# Editing a minibinder against an EVE domain-containing protein

An arginine sits in a loop of our target, an EVE domain-containing protein, offering a binder three things at once: a positive charge, a long side chain to lean on and a backbone open to hydrogen bonding.

Target sequence: MAYWLFKSEPGVWSWDDQVAKGDAGEEWDGVRNYQARNFMRDMAVGDRGFFYHSQAEKAVVGIVEVCAEAHPDSTTDDDRWDCVDIKAVKPLAQPVTLGQIKARDDLADMALVKSARLSVQPVTDAEWKIVCKMGGL

Starting 89-residue minibinder: DFFFFLFLLFYLKIKFYKLFLQYKRNGGSKEAKIIYAKQTFQAIMDLYAQGLLNRDQVEIAFTMLHQMNDELFMDDDDDDFDFYKYFYR

A model of the two together, with the target as the first chain:
Amino acid sequence: MAYWLFKSEPGVWSWDDQVAKGDAGEEWDGVRNYQARNFMRDMAVGDRGFFYHSQAEKAVVGIVEVCAEAHPDSTTDDDRWDCVDIKAVKPLAQPVTLGQIKARDDLADMALVKSARLSVQPVTDAEWKIVCKMGGL
Amino acid sequence: DFFFFLFLLFYLKIKFYKLFLQYKRNGGSKEAKIIYAKQTFQAIMDLYAQGLLNRDQVEIAFTMLHQMNDELFMDDDDDDFDFYKYFYR
Repeated sequence: MAYWLFKSEPGVWSWDDQVAKGDAGEEWDGVRNYQARNFMRDMAVGDRGFFYHSQAEKAVVGIVEVCAEAHPDSTTDDDRWDCVDIKAVKPLAQPVTLGQIKARDDLADMALVKSARLSVQPVTDAEWKIVCKMGGL
Repeated sequence: DFFFFLFLLFYLKIKFYKLFLQYKRNGGSKEAKIIYAKQTFQAIMDLYAQGLLNRDQVEIAFTMLHQMNDELFMDDDDDDFDFYKYFYR
């Protein structure tokens, strides 16, 4: 099992929107970054991820699960772009802000800290456990 | 030719840095950031259109651009992770 992080603008696609899709999940479409696409190509069904609200909130708010492996992005005919499907698993007991994450030395190398412009990124087992604990899980 | 590709990456790196300096001279506004994004995107796509980069090399060039932007914009509080989303067709 691998761990990931998915960034979304909550005014466009919020955690509540993701929850409303239920167990069917939703395409994580619209990704137009080669690194993020390559990470999605590395995902397996059952992998888990953080759902991160960008913009003003800047916080991890929930846990998602990959429910379909990488396939063509339905929002374009351009064959270079793939996406996965994800579904909501559960919210964090409390949000974990980017500021809280940046305040921790044991998260200093987290991709969320180092690659601000990367919307789909890996999370290590150690980082996953730390952030889950911070979120009351 | 591998060395020619490395020369093109070096050329692009210098060009991106010059475009970033222009962005700063234009006040570092959101409008200037959009112009910077368009110019850096077009710099790579111009080389592709001329046949100087293939599809794999374009991916490498954009990866370099994104890594540079992480460094160049590290103090920018704007969490705009999709700089280039609308320039792809």

That arginine is Arg117. The binder meets it with an aspartate-rich loop, while its third helix rests against target Tyr34 and Gln35. Every structure and outcome here is computed, with nothing measured in a lab. Each mutant edits the baseline, the best binder so far, and is compared with it.

## 1. Thr63Ser + Asp79Lys

The Thr63Ser + Asp79Lys form is predicted to perform far worse than the baseline. Binder Thr63 ordinarily touches target Gln35, and binder Asp79 pairs with target Lys7. The mutant has no reliable pose, so the smaller side chain, the reversed charge or both could be responsible.

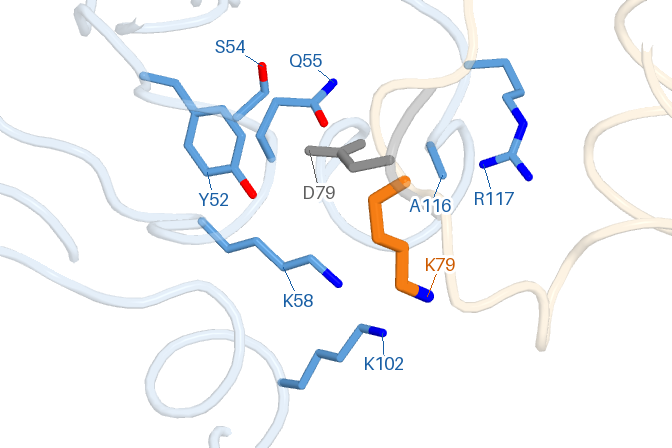
Asp79Lys overlaid on the earlier pose, with the old side chain gray, the new one orange, and target Gln55, Lys58 and Arg117 blue. Here and below, any dashes link polar atoms that lie close in one sampled model; the text counts only contacts that most of the models share.

## 2. Arg89Ile

For predicted binding, Arg89Ile is a step backward. The binder's last residue has no lasting target contact to lose, and the mutant cannot be placed confidently, so contacts leave this unexplained.

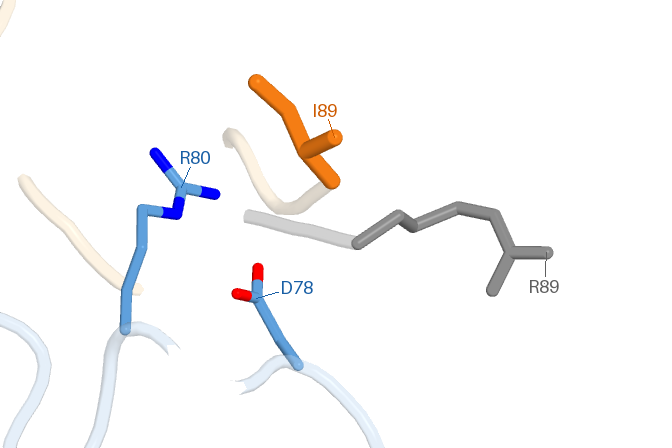
Arg89Ile beside target Asp78 and Arg80.

## 3. Asp78Tyr + Lys85Phe

With Asp78Tyr + Lys85Phe, much predicted affinity is lost. Binder Asp78 hydrogen-bonds through its backbone to target Arg117, while Lys85 grazes target Gly30 and Arg32. Trading both charges for aromatic rings leaves no convincing pose.

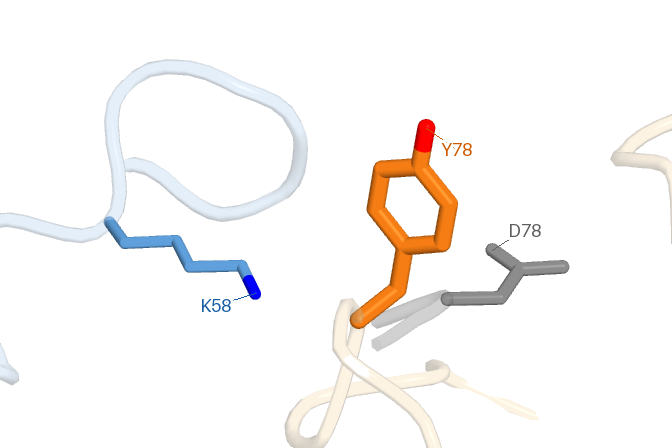
Asp78Tyr beside target Lys58.

## 4. Lys30Glu + Arg55Glu

Introducing Lys30Glu + Arg55Glu decreases predicted affinity. Position 30 has no steady target contact either way. Binder Arg55 gives up its salt bridge to target Asp79, a plausible cost, and contacts elsewhere rearrange.

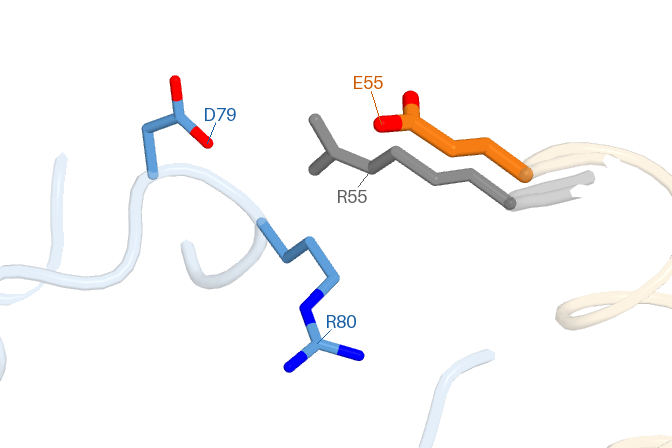
Arg55Glu beside target Asp79 and Arg80.

## 5. Thr63Ile

All told, the Thr63Ile mutant is predicted to bind more strongly and becomes the baseline. Isoleucine keeps the contact with target Gln35 and also reaches Tyr34. Branched like threonine, but larger and nonpolar, it probably fits that aromatic ring better.

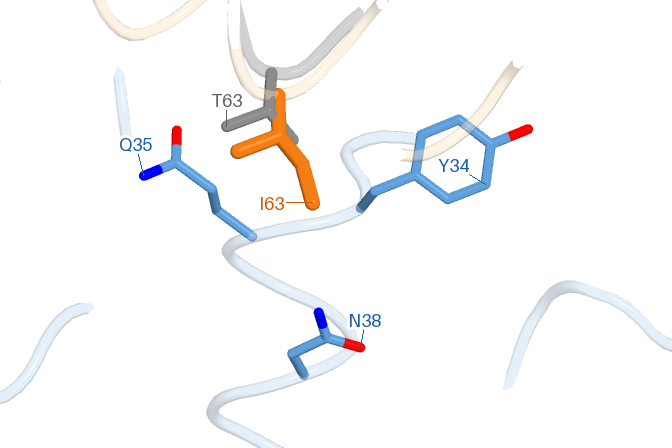
Thr63Ile beside target Tyr34, Gln35 and Asn38.

## 6. Asp70Glu

The Asp70Glu form is expected to perform worse than the baseline. Aspartate hydrogen-bonds to target Ser115, whereas the longer glutamate bonds to the target backbone at Ala116 and Arg117. The exchange looks reasonable and does not explain the decline.

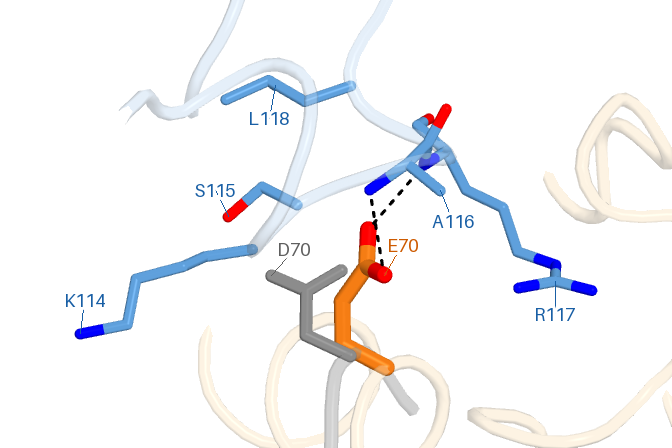
Asp70Glu beside target Ser115, Ala116 and Arg117.

## 7. Arg55Glu

In modelled binding, Arg55Glu alone is a setback. The salt bridge to target Asp79 disappears and the pose shifts, suggesting that this charge pair helps position the binder.

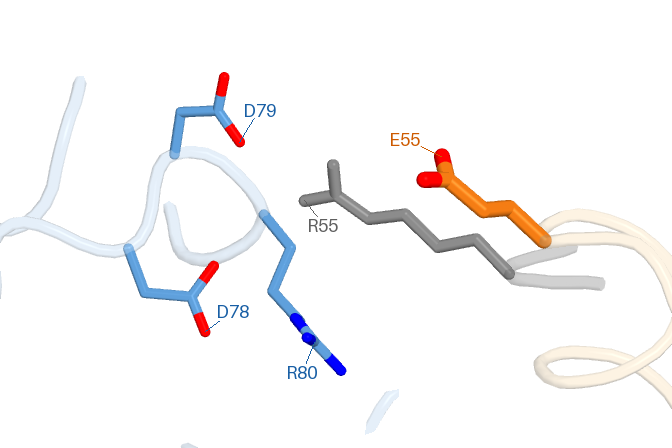
Arg55Glu near target Asp78, Asp79 and Arg80.

## 8. Asp79Ser + Phe83Ala

With Asp79Ser + Phe83Ala, predicted affinity is about unchanged, and the baseline stays. Binder Asp79 now contacts target Gln55 and Lys58 in the baseline, and Phe83 leans on target Arg117. Neither smaller replacement holds a contact, so these interactions seem dispensable here.

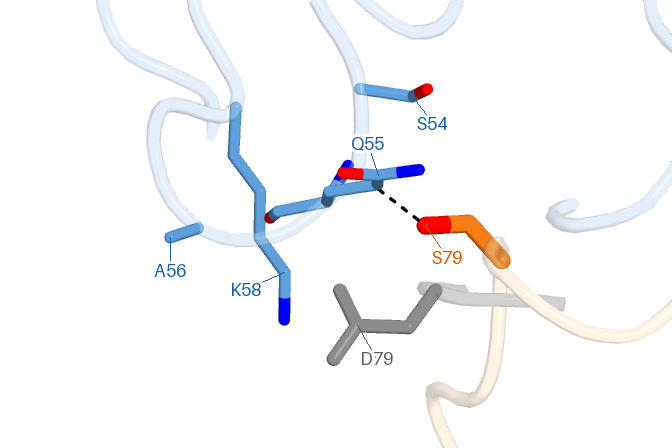
Asp79Ser near target Gln55 and Lys58.

## 9. Gln67Ile + Phe73Tyr

Introducing Gln67Ile + Phe73Tyr sharply lowers computed affinity. Binder Gln67 only brushes target Gln35, and Phe73 bonds to target Arg117 through its backbone, as tyrosine also could. With no dependable mutant pose, the cause is unclear.

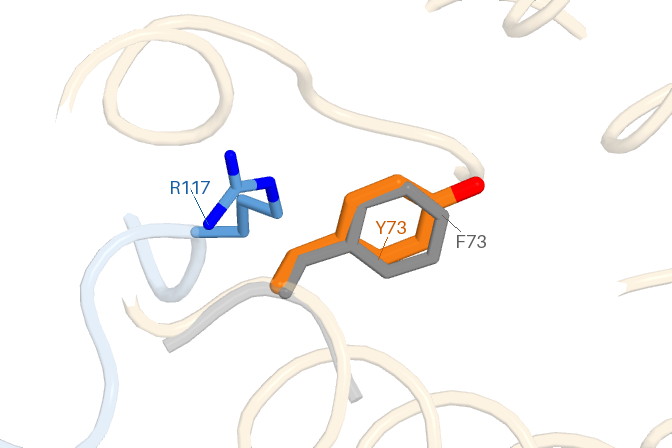
Phe73Tyr overlaid on the earlier pose near target Arg117.

## 10. Asp79Ile + Asp82Gly

The Asp79Ile + Asp82Gly mutant is predicted to bind far more weakly. Binder Asp79 engages target Gln55 and Lys58, while Asp82 has no steady partner. The mutant's pose is uncertain. Since serine was tolerated at 79, isoleucine's branching or glycine's flexibility may matter more than the missing salt bridge.

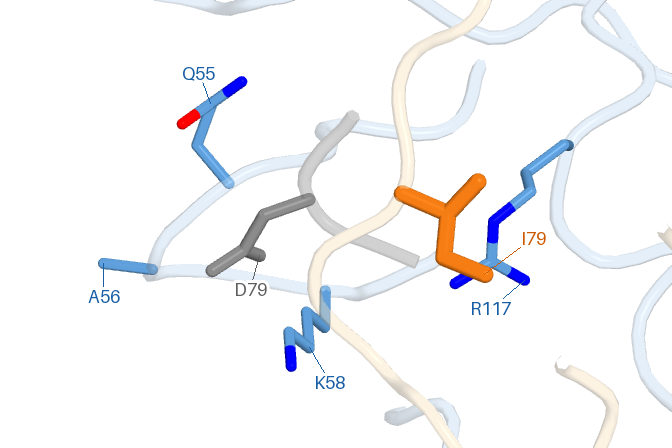
Asp79Ile overlaid on the earlier pose near target Gln55 and Lys58.

## 11. Ile63Glu + Asp70Trp

The Ile63Glu + Asp70Trp form fares far worse in prediction. A charge replaces the nonpolar contact with target Tyr34 and Gln35, and a bulky ring replaces the hydrogen-bond partner of target Ser115. Either could explain why no clear pose emerges.

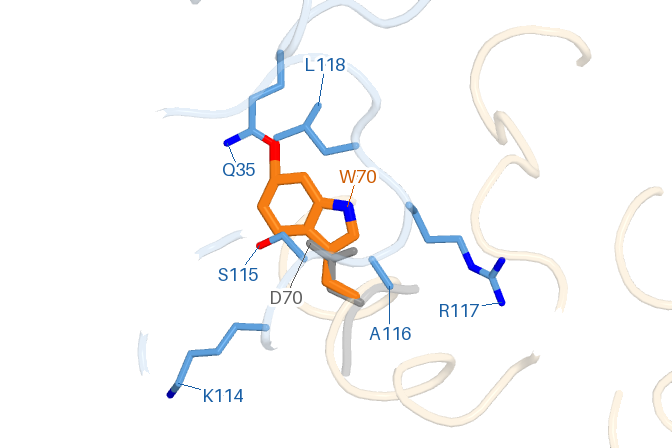
Asp70Trp near target Gln35, Ser115 and Arg117.

## 12. Arg55Met

For predicted binding, Arg55Met is a step down. Methionine is long but uncharged and merely skims target Tyr34 as the pose shifts. As with glutamate, losing the salt bridge to target Asp79 is the likely cost.

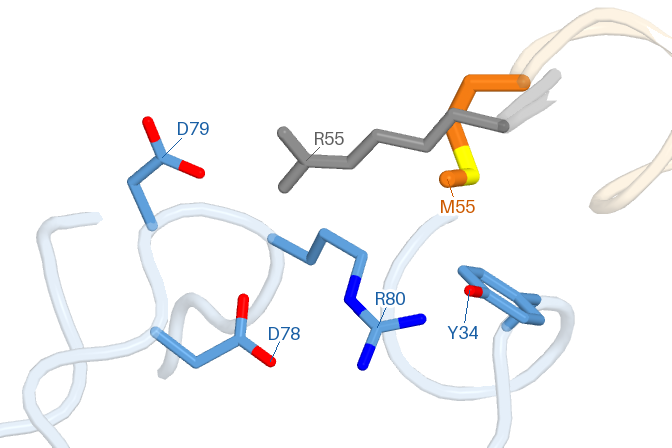
Arg55Met near target Tyr34, Asp79 and Arg80.

## 13. Asp78Pro + Tyr84Asp

With Asp78Pro + Tyr84Asp, predicted affinity is gained, and both edits join the baseline. Position 78 extends its packing from target Ala116 to Arg117 as well. Asp84 hydrogen-bonds to target Asn33, where tyrosine had no stable contact. Proline may also stiffen the loop, but neither edit can be credited separately.

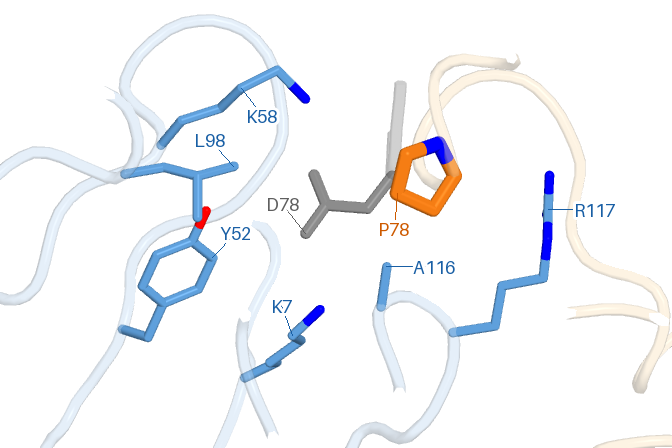
Asp78Pro beside target Lys58, Ala116 and Arg117.

## 14. Asp76Glu + Phe83Asp

Introducing Asp76Glu + Phe83Asp leaves predicted affinity about the same, so neither is kept. Position 76 loses a glancing contact with target Arg117, while Asp83 gains a salt bridge there and a hydrogen bond to target Asn33. Binder His66 loses its own bond to that asparagine, perhaps offsetting the gains.

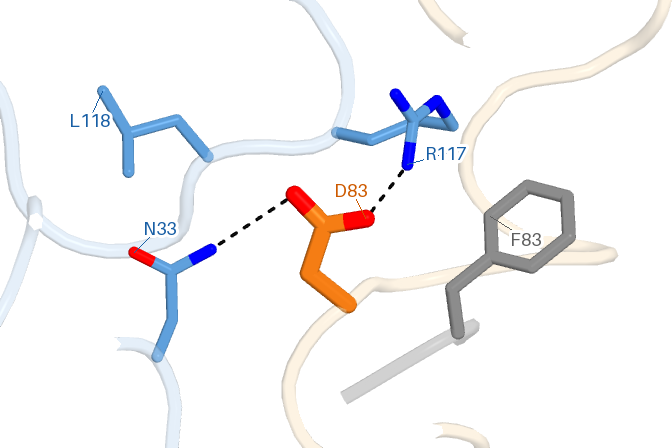
Phe83Asp near target Asn33 and Arg117, with the old binder overlaid on the new pose.

## 15. Glu59Pro + Asp79Leu

Overall, the Glu59Pro + Asp79Leu mutant is expected to bind much more weakly. The edits remove the salt-bridge partners of target Arg37 and Lys58, respectively, and no trustworthy pose remains. Proline may also distort the third helix where it meets target Tyr34.

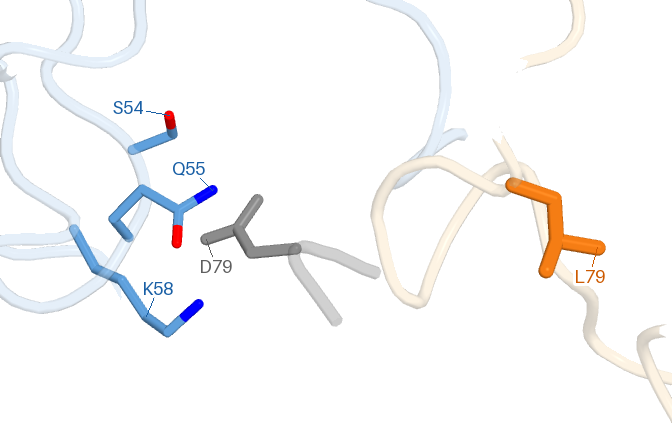
Asp79Leu overlaid on the earlier pose near target Ser54, Gln55 and Lys58.

## 16. Asp70Lys + Asp79Thr

The Asp70Lys + Asp79Thr form is computed to perform far worse than the baseline. Binder Asp70 accepts a hydrogen bond from the backbone of target Arg117, which lysine's side chain cannot do. Threonine also forfeits the salt bridge to target Lys58. Without a settled pose, both remain suspects.

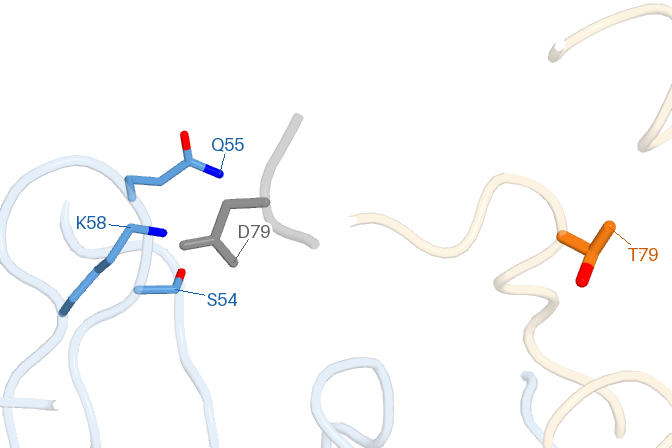
Asp79Thr overlaid on the earlier pose near target Ser54, Gln55 and Lys58.

## 17. His66Glu + Asp70Glu

For predicted binding, His66Glu + Asp70Glu is a large improvement, and both edits carry forward. Where histidine bonds only to target Asn33, Glu66 also bonds to target Gln35 and the backbone of Tyr34 and Gln35. Binder Glu70 extends its backbone bonding from target Arg117 to Ala116 and Leu118 too.

Carboxylates suit exposed backbone NH groups, which may explain the gain. Yet Asp70Glu alone hurt an earlier baseline, so either its effect depends on context or Glu66 outweighs its cost.

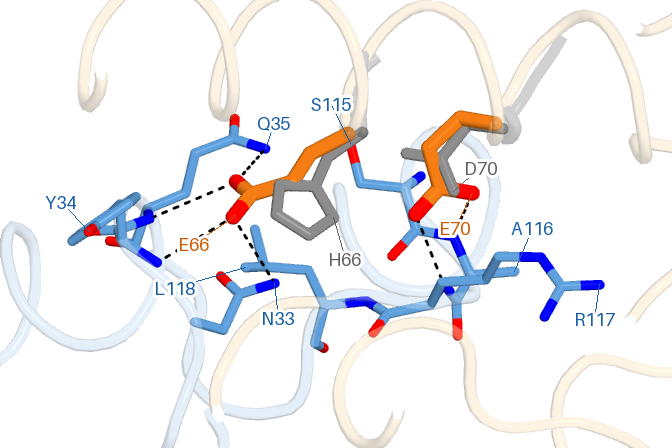
His66Glu + Asp70Glu beside target Asn33 to Gln35 and Ser115 to Leu118.

## 18. Glu66Trp

As a result of Glu66Trp, a great deal of predicted affinity is lost. Tryptophan rests against target Asn33 but makes none of glutamate's hydrogen bonds. This single edit suggests that the network matters, though the added bulk may hurt too.

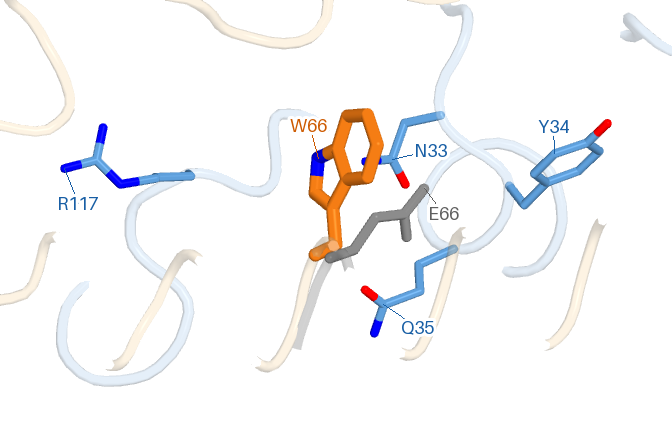
Glu66Trp beside target Asn33, Tyr34 and Gln35.

## 19. Phe62Met + Phe73Asp

Introducing Phe62Met + Phe73Asp greatly reduces modelled affinity. Binder Phe62 lies against target Tyr34, while Phe73 only grazes target Arg117. The mutant has no assured pose, perhaps because aromatic packing is lost or aspartate unsettles the helix.

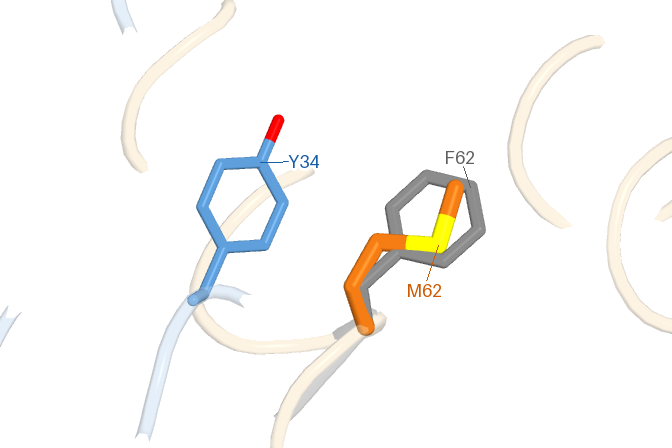
Phe62Met overlaid on the earlier pose near target Tyr34.

## What this target wants

The best design is mutant 17, which carries Thr63Ile + His66Glu + Asp70Glu + Asp78Pro + Tyr84Asp. Its interface is confidently modelled, and it is predicted to bind far better than the starting design.

Final sequence: DFFFFLFLLFYLKIKFYKLFLQYKRNGGSKEAKIIYAKQTFQAIMDLYAQGLLNRDQVEIAFIMLEQMNEELFMDDDPDDFDFDKYFYR

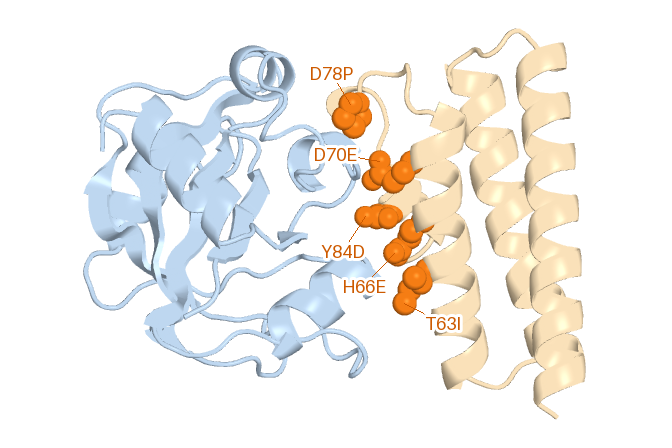
The final complex, with the target pale blue, the binder pale orange and the changed side chains as orange spheres.

The predictions favor a helix that combines nonpolar packing with well-placed acids. Binder Phe62 and Ile63 cover target Tyr34, while Glu59 pairs with target Arg37. Glutamate at 66 bonds to the target from Asn33 to Gln35. An acid at 70 meets the backbone around target Arg117, though glutamate there is favored only alongside Glu66. Arginine at 55 beats both alternatives tried.

Beyond the helix, the predictions favor Pro78 and Asp84 as a pair, against target Arg117 and Asn33. Binder Asp77 and Asp79 both meet target Lys58, although positions 79 and 83 tolerate some change.

They argue against tryptophan at 66 and, less certainly because the edits came in pairs, against proline at 59, losing the ring at 62, a charge at 63, and bulky or positive residues at 70.